# Editing a minibinder against a pyrin domain-containing protein

The target was a pyrin domain-containing protein from Carangaria, possibly a single domain of it: MSFDFIKQILLETLNGLSHKELKKYKWFLQFSYFKRGLPQIPWSQLEKADRAELVDLMMEMCDQQSVEVTREVFMDMNRTDLVQRLSETSSGLGVNFNYTKKLSLKEN

The starting design was a 74-residue minibinder: MDKLEKLVKKLKENADKMSKEEKEDLSFFLEMYLTLRGNRKLRKAMSKEEREKAKKMVEEAVEEILEKVEKREQ

Co-folded model of the target and the binder:
Amino acid sequence: MSFDFIKQILLETLNGLSHKELKKYKWFLQFSYFKRGLPQIPWSQLEKADRAELVDLMMEMCDQQSVEVTREVFMDMNRTDLVQRLSETSSGLGVNFNYTKKLSLKEN
Amino acid sequence: MDKLEKLVKKLKENADKMSKEEKEDLSFFLEMYLTLRGNRKLRKAMSKEEREKAKKMVEEAVEEILEKVEKREQ
């Protein structure tokens, strides 16, 4: 899965969050990283990060896992509506991703 | 008295020195703590180690607020 595709999904998803929702996301993100054995990010660094900076940080730390981490975070927030929105964002952007993956499989 | 209760007590003693943002942050972190304890599905899914880490994360965040408030006096 391309780095740019994952980054685009994350950025679009975070841009759809209110300020309060983003703060909760950041808090639960630390917990998800702990559960997965990923590097711990201090709260002071997370709190100061704008949405683009946060995406860059997540891509650096857990790249391919970032969408699944985000899904887990939304579940922990008890926000199944945000889980659905993430799936819709992934599907909208994933039309291009799924098309690219099908071409790759077809060439094999 | 556990560590979180001690930190909150110190912040209450310094409430007049806290900014509006710091008071909102304190409320936020206490809400996160209560959510972890009150969310039965999440609590049952967590190991003892995970529960201890989550509590420590709240303690560290509240401690940072207290440090900012105390530095304002220096």

The site was a helical surface where the target's aromatic Trp27, Phe31, Phe34 and Trp43 lay alongside Lys23, Lys24 and Lys35. The binder met it mainly with helices 2 and 4, and its Asp25 and Glu31 formed salt bridges with target Lys23 and Lys24, respectively.

All structures and outcomes here were computed, not measured. Each candidate was made from, and compared with, the best design so far.

## Phe28Asp

Predicted binding for Phe28Asp was weaker than for the starting design. In binder helix 2, Phe28 had rested against target Lys23, Lys24 and Trp27. The candidate could not be placed reliably, perhaps because a small, charged aspartate could not replace that packing.

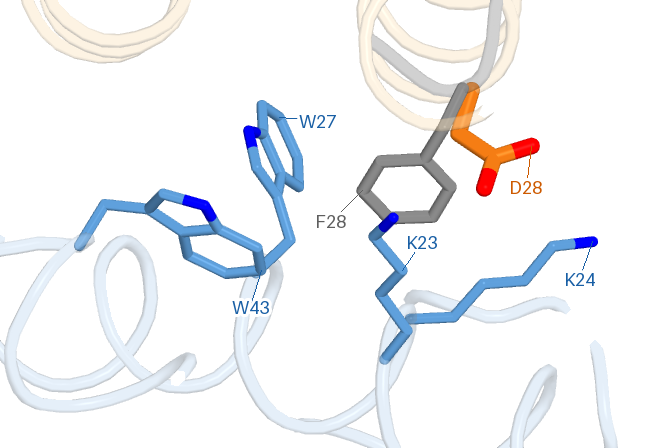
Phe28Asp overlaid on the earlier pose, with the old side chain gray, the new one orange, and target Lys23, Lys24, Trp27 and Trp43 blue. Only one of the repeated predictions is pictured each time, with dashes for its possible hydrogen bonds; the text follows the consensus of the predictions, so the two can differ.

## Phe28Tyr

With Phe28Tyr, the computed verdict was impaired binding. Tyrosine kept the ring that had faced the target's lysines and Trp27, yet no dependable pose emerged, suggesting little tolerance for even an added hydroxyl.

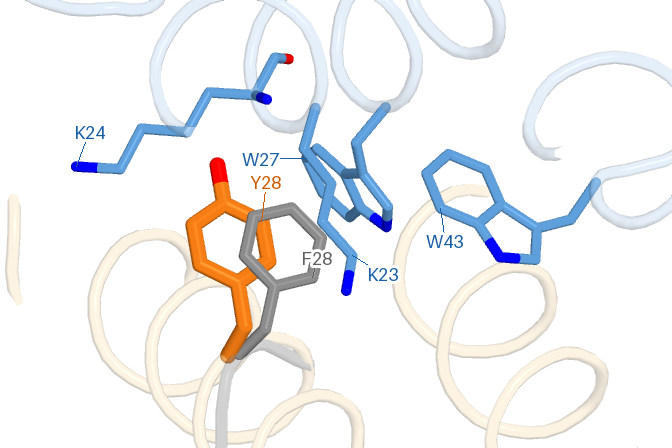
Phe28Tyr overlaid on the earlier pose, beside target Lys23, Lys24, Trp27 and Trp43.

## Lys53Glu

The modelled interface after Lys53Glu was less stable. Lys53, in binder helix 4, had leaned on target Phe34. Glutamate reversed the charge and offered less hydrocarbon to that ring; either might have mattered, but the pose was uncertain.

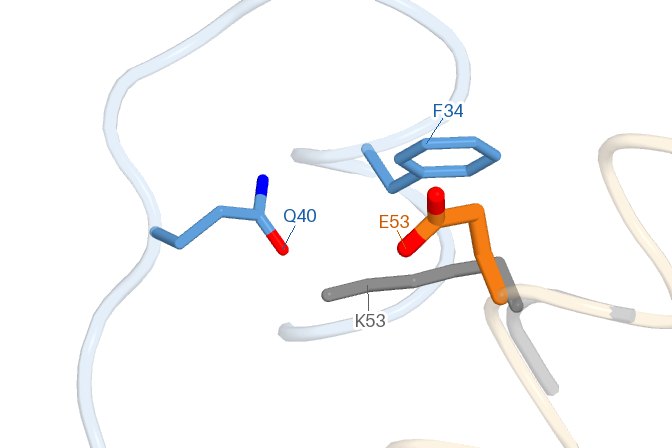
Lys53Glu overlaid on the earlier pose, near target Phe34 and Gln40.

## Glu21Arg + Met32Tyr + Leu36Val

Glu21Arg + Met32Tyr + Leu36Val was expected to weaken binding. In binder helix 2, Glu21 had sat near the like-charged target Glu47, Met32 had touched target Lys24 and Trp27, and Leu36 had also met that tryptophan. Disturbed packing may have outweighed any charge relief, but there was no reliable pose, and no edit could be singled out.

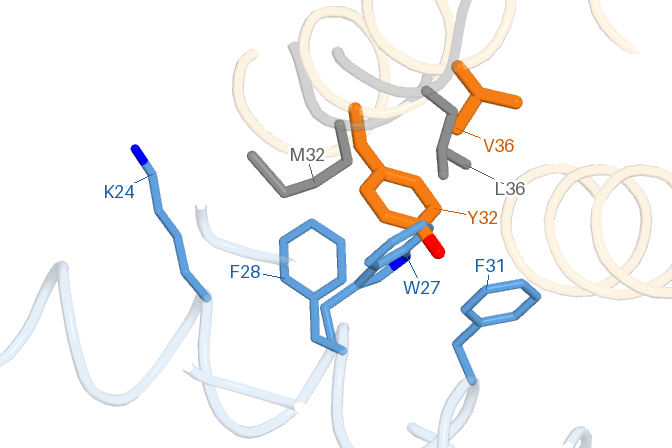
Met32Tyr and Leu36Val overlaid on the earlier pose, with target Lys24, Trp27, Phe28 and Phe31.

## Phe29Tyr

Introducing Phe29Tyr raised predicted binding, and the edit was kept. Phe29, in binder helix 2, had lain against target Trp27 and Trp43. Tyrosine still met the former and hydrogen-bonded to the latter, which plausibly outweighed the loss of binder Leu36's contact with target Trp27 and binder Glu50's with target Phe31.

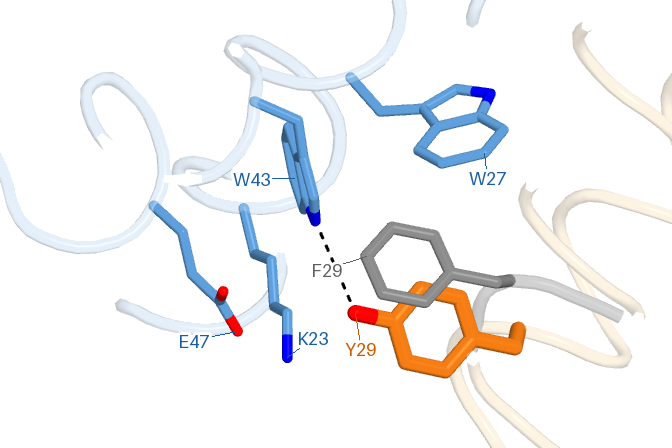
Phe29Tyr with target Lys23, Trp27, Trp43 and Glu47.

## Glu50Gly

The binder was changed by Glu50Gly, and a large predicted impairment followed. Glu50 had rested on target Phe34. Glycine removed that side chain and may have loosened binder helix 4; the candidate had no trustworthy placement.

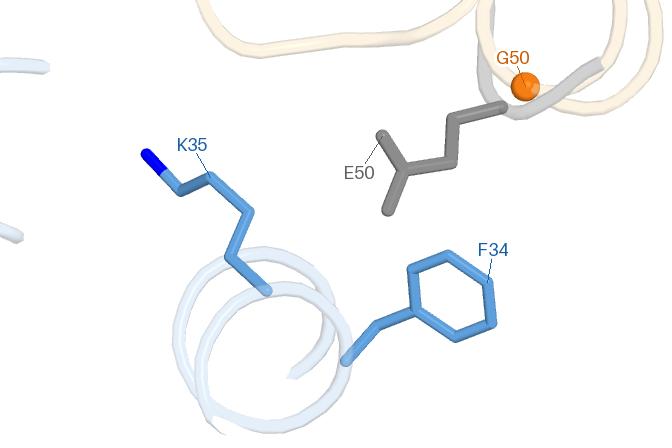
Glu50Gly overlaid on the earlier pose, near target Phe34 and Lys35.

## Ala54Pro

Modelled binding for Ala54Pro was far weaker than for the best design so far. Binder Ala54 had touched target Phe31. Proline lacks a backbone amide hydrogen and probably distorted helix 4, though the pose was too uncertain to tell.

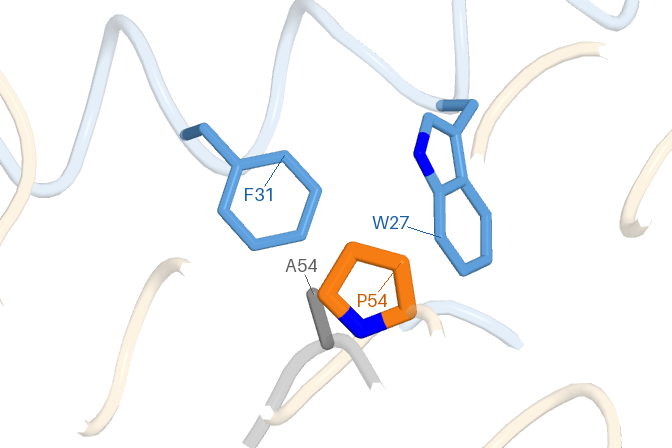
Ala54Pro overlaid on the earlier pose, beside target Trp27 and Phe31.

## Met57Gln

For Met57Gln, the computed verdict was improved binding, and the edit was carried forward. Met57, in binder helix 4, had packed against target Trp27 and Gln30. Glutamine hydrogen-bonded to both and touched target Trp43, suggesting that an amide suited the polar groups here. Binder Glu49 also gained contact with target Phe34.

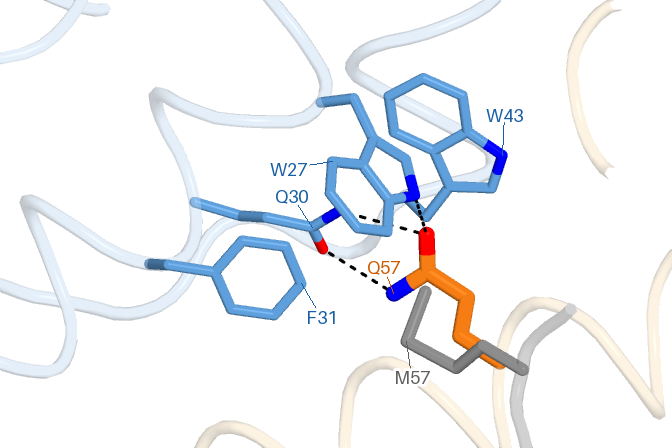
Met57Gln with target Trp27, Gln30, Phe31 and Trp43.

## Asp2Glu

After Asp2Glu, the modelled interface was about as stable as before, and the edit was not kept. Neither side chain at this binder loop position steadily touched the target. A new contact between binder Glu50 and target Lys35 brought no evident benefit.

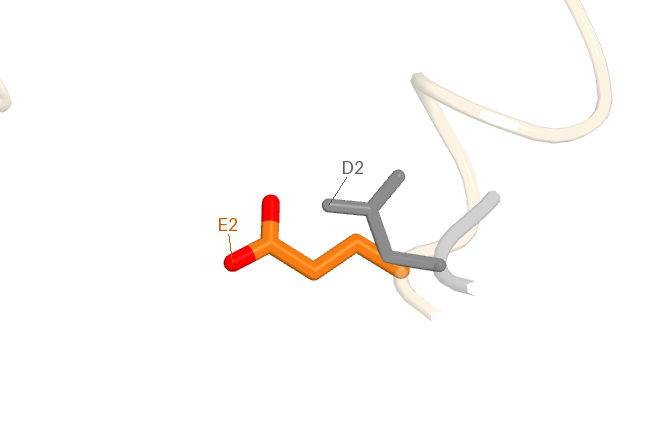
Asp2Glu, with no target residue close enough to draw.

## Met46Phe

There was reason to expect stronger binding from Met46Phe, which was retained. From a binder loop, Met46 had reached only target Phe31. Phenylalanine also met target Phe28 and Lys35, its broad ring probably covering this aromatic patch more fully. Binder Glu50 gained contact with target Lys35 too.

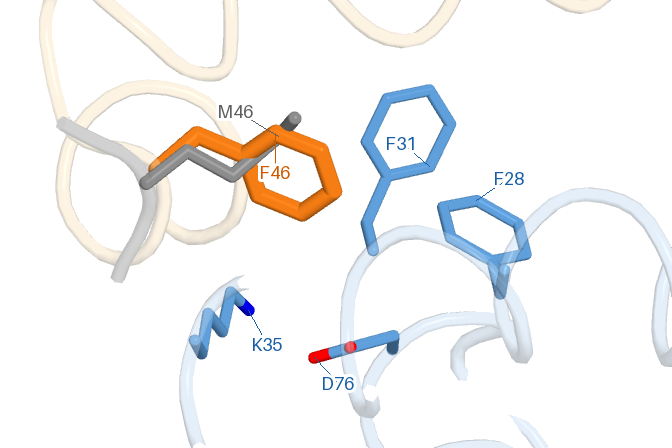
Met46Phe with target Phe28, Phe31, Lys35 and Asp76.

## Phe28Trp + Glu50His + Gln57Glu

Introducing Phe28Trp + Glu50His + Gln57Glu sharply lowered predicted binding. Binder Phe28 had nestled among target Lys23, Lys24, Trp27 and Trp43; binder Glu50 had met target Phe34 and Lys35; and binder Gln57 had hydrogen-bonded to target Gln30. With simultaneous edits and no reliable pose, the cause was unresolved.

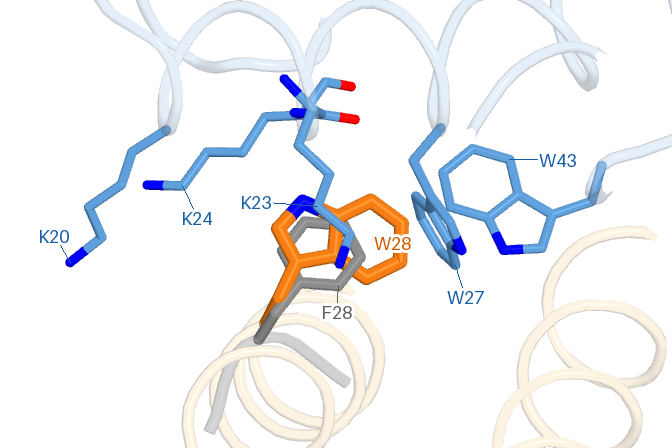
Phe28Trp from this candidate overlaid on the earlier pose, with target Lys20, Lys23, Lys24, Trp27 and Trp43.

## Phe28Trp

When the binder received Phe28Trp alone, severe predicted impairment followed, again without a credible pose. The larger ring probably did not fit between the target's lysines and tryptophans. This edit could account for the previous loss, though that did not show its companions to be harmless.

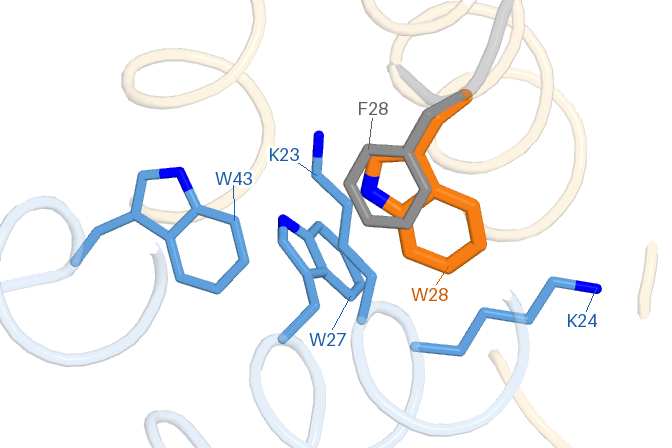
Phe28Trp overlaid on the earlier pose, beside target Lys23, Lys24, Trp27 and Trp43.

## Glu24Asp

Predicted binding for Glu24Asp was roughly level with the best design so far, which stayed unchanged. Neither residue at this helix 2 position had a lasting target contact. Binder Tyr29 lost a hydrogen bond to target Glu47, apparently at little cost.

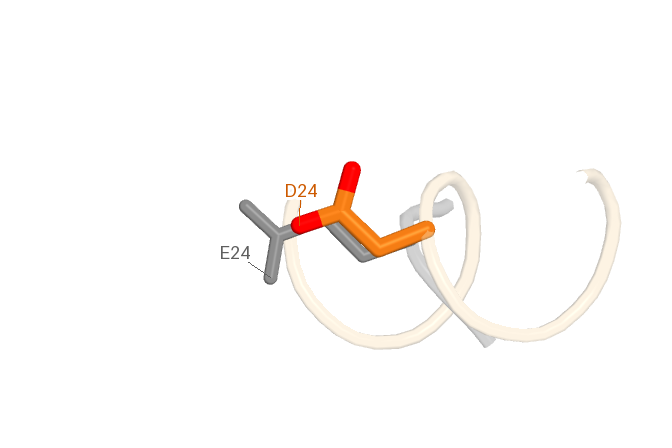
Glu24Asp, with no target residue near enough to show.

## Met32Leu

With Met32Leu, the computed verdict was greatly impaired binding. Leucine kept methionine's contacts with target Lys24 and Trp27 and added target Phe28. However, binder Phe28 lost touch with target Trp27, and binder Glu49 with target Phe34, so leucine's shape may have unsettled packing elsewhere.

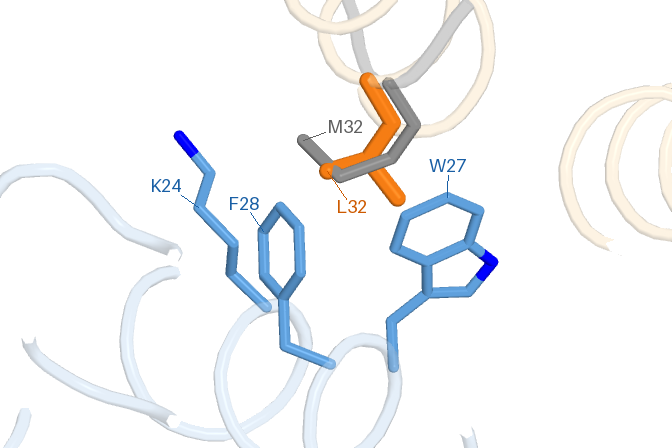
Met32Leu with target Lys24, Trp27 and Phe28.

## Ala54Leu

The modelled interface after Ala54Leu was far less stable. Like alanine, leucine touched target Trp27 and Phe31, but surrounding contacts shifted. Target Trp27 gained binder Tyr29 and Gln57 as packing partners and lost binder Leu36, while binder Gln57 left target Trp43 and binder Glu49 left target Phe34. The extra bulk plausibly crowded a close fit.

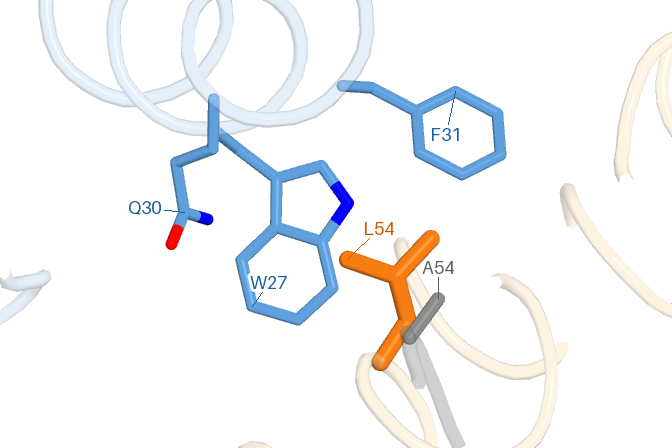
Ala54Leu with target Trp27, Gln30 and Phe31.

## Phe28Glu

Phe28Glu was expected to make binding much weaker. The binder adopted a different pose, with glutamate against target Phe34, away from the lysines and tryptophans that had surrounded the ring. An opposite charge to those lysines seemed a poor substitute for packing.

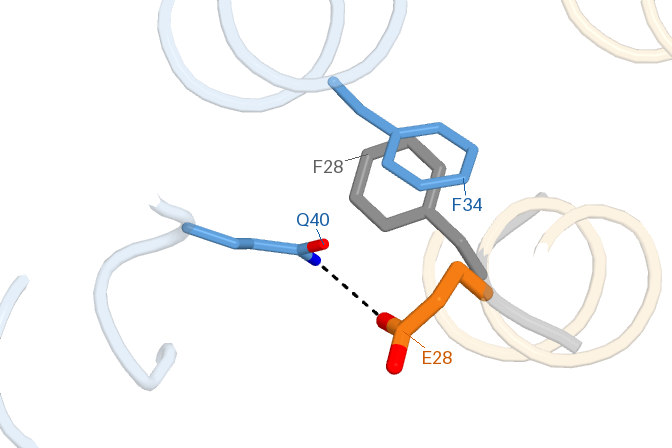
Phe28Glu with the old binder overlaid on the new pose, near target Phe34 and Gln40.

## Tyr29Gln + Glu50Arg + Lys53Leu

Introducing Tyr29Gln + Glu50Arg + Lys53Leu greatly lowered predicted binding. Binder Tyr29 had hydrogen-bonded to target Trp43 and Glu47, while binder Glu50 and Lys53 together had covered target Phe31, Phe34 and Lys35. Both contact helices changed and no dependable pose remained, leaving each edit's share unknown.

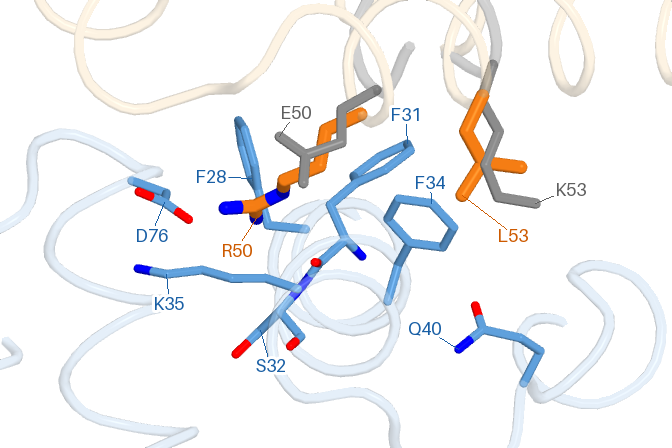
Glu50Arg and Lys53Leu with target residues including Phe31, Phe34 and Lys35.

## Met32Ile + Leu36Phe + Phe46Ser

The binder was changed by Met32Ile + Leu36Phe + Phe46Ser; predicted binding improved, and all three were kept. Binder Ile32 held target Trp27 but traded target Lys24 for target Phe28. Binder Phe36 extended leucine's contact with target Trp27 to target Phe28 and Phe31, while binder Ser46 retained only target Phe31.

Elsewhere, binder Thr35 met target Phe28, and binder Asn39 hydrogen-bonded to the backbone of target Met75 and Asp76. Binder Glu31 lost its salt bridge, and binder Tyr29 its packing against target Trp43 and bond to target Glu47. The new ring may have taken over the patch vacated by binder Phe46, but no edit was tested alone.

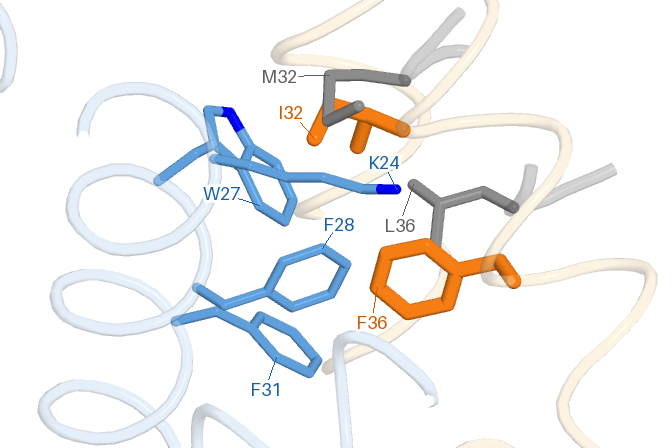
Met32Ile and Leu36Phe with target Lys24, Trp27, Phe28 and Phe31.

## Leu42His

Computed binding for Leu42His was far weaker than for the best design so far. Leu42, in binder helix 3, had touched target Phe28, Phe31 and Asp76. The more polar histidine kept only the aspartate, hydrogen-bonding to its backbone. Binder Thr35 and Asn39 also lost their recently gained contacts. These losses probably outweighed the return of binder Glu31's salt bridge.

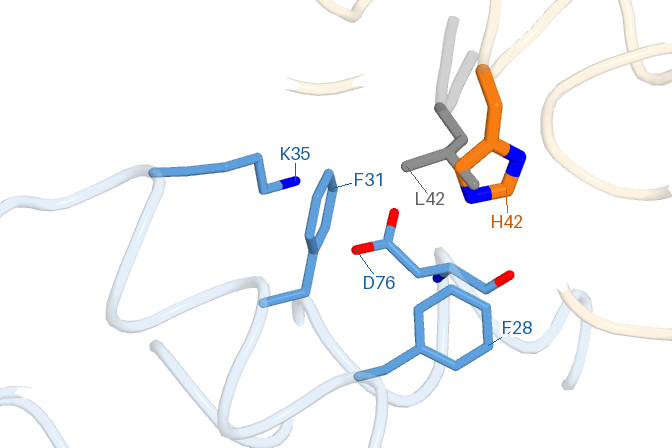
Leu42His with target Phe28, Phe31, Lys35 and Asp76.

## The final design and what the target wants

The best design overall carried Phe29Tyr + Met32Ile + Leu36Phe + Met46Ser + Met57Gln. It had a confidently modelled interface and was predicted to bind far better than the start.

Its sequence was: MDKLEKLVKKLKENADKMSKEEKEDLSFYLEIYLTFRGNRKLRKASSKEEREKAKKQVEEAVEEILEKVEKREQ

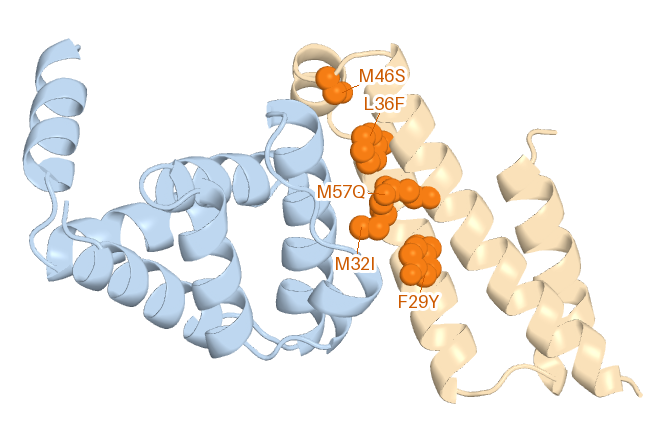
The final complex, with the target pale blue, the binder pale orange, and side chains that differ from the start as orange spheres.

The predictions favored well-fitted nonpolar cover for target Trp27, Phe28 and Phe31, supplied by binder Ile32, Phe36, Leu42 and a small Ala54. At binder position 28, phenylalanine beat every acidic or larger aromatic replacement tried. At binder position 46, phenylalanine helped on its own, while serine was tested only alongside the edits at 32 and 36.

Around that core, they favored specific polar partners: binder Tyr29 for target Trp43 and binder Gln57 for target Gln30. Binder Asp25's salt bridge to target Lys23 and binder Asn39's backbone bonds were also present, though neither residue was edited. Binder Glu50 and Lys53, whose long side chains lay against target Phe34, were best left alone.

On the binder, the predictions argued against leucine at 32, histidine at 42, glycine at 50, glutamate at 53, and proline or leucine at 54. Even on this aromatic surface, shape appeared to matter as much as hydrophobicity.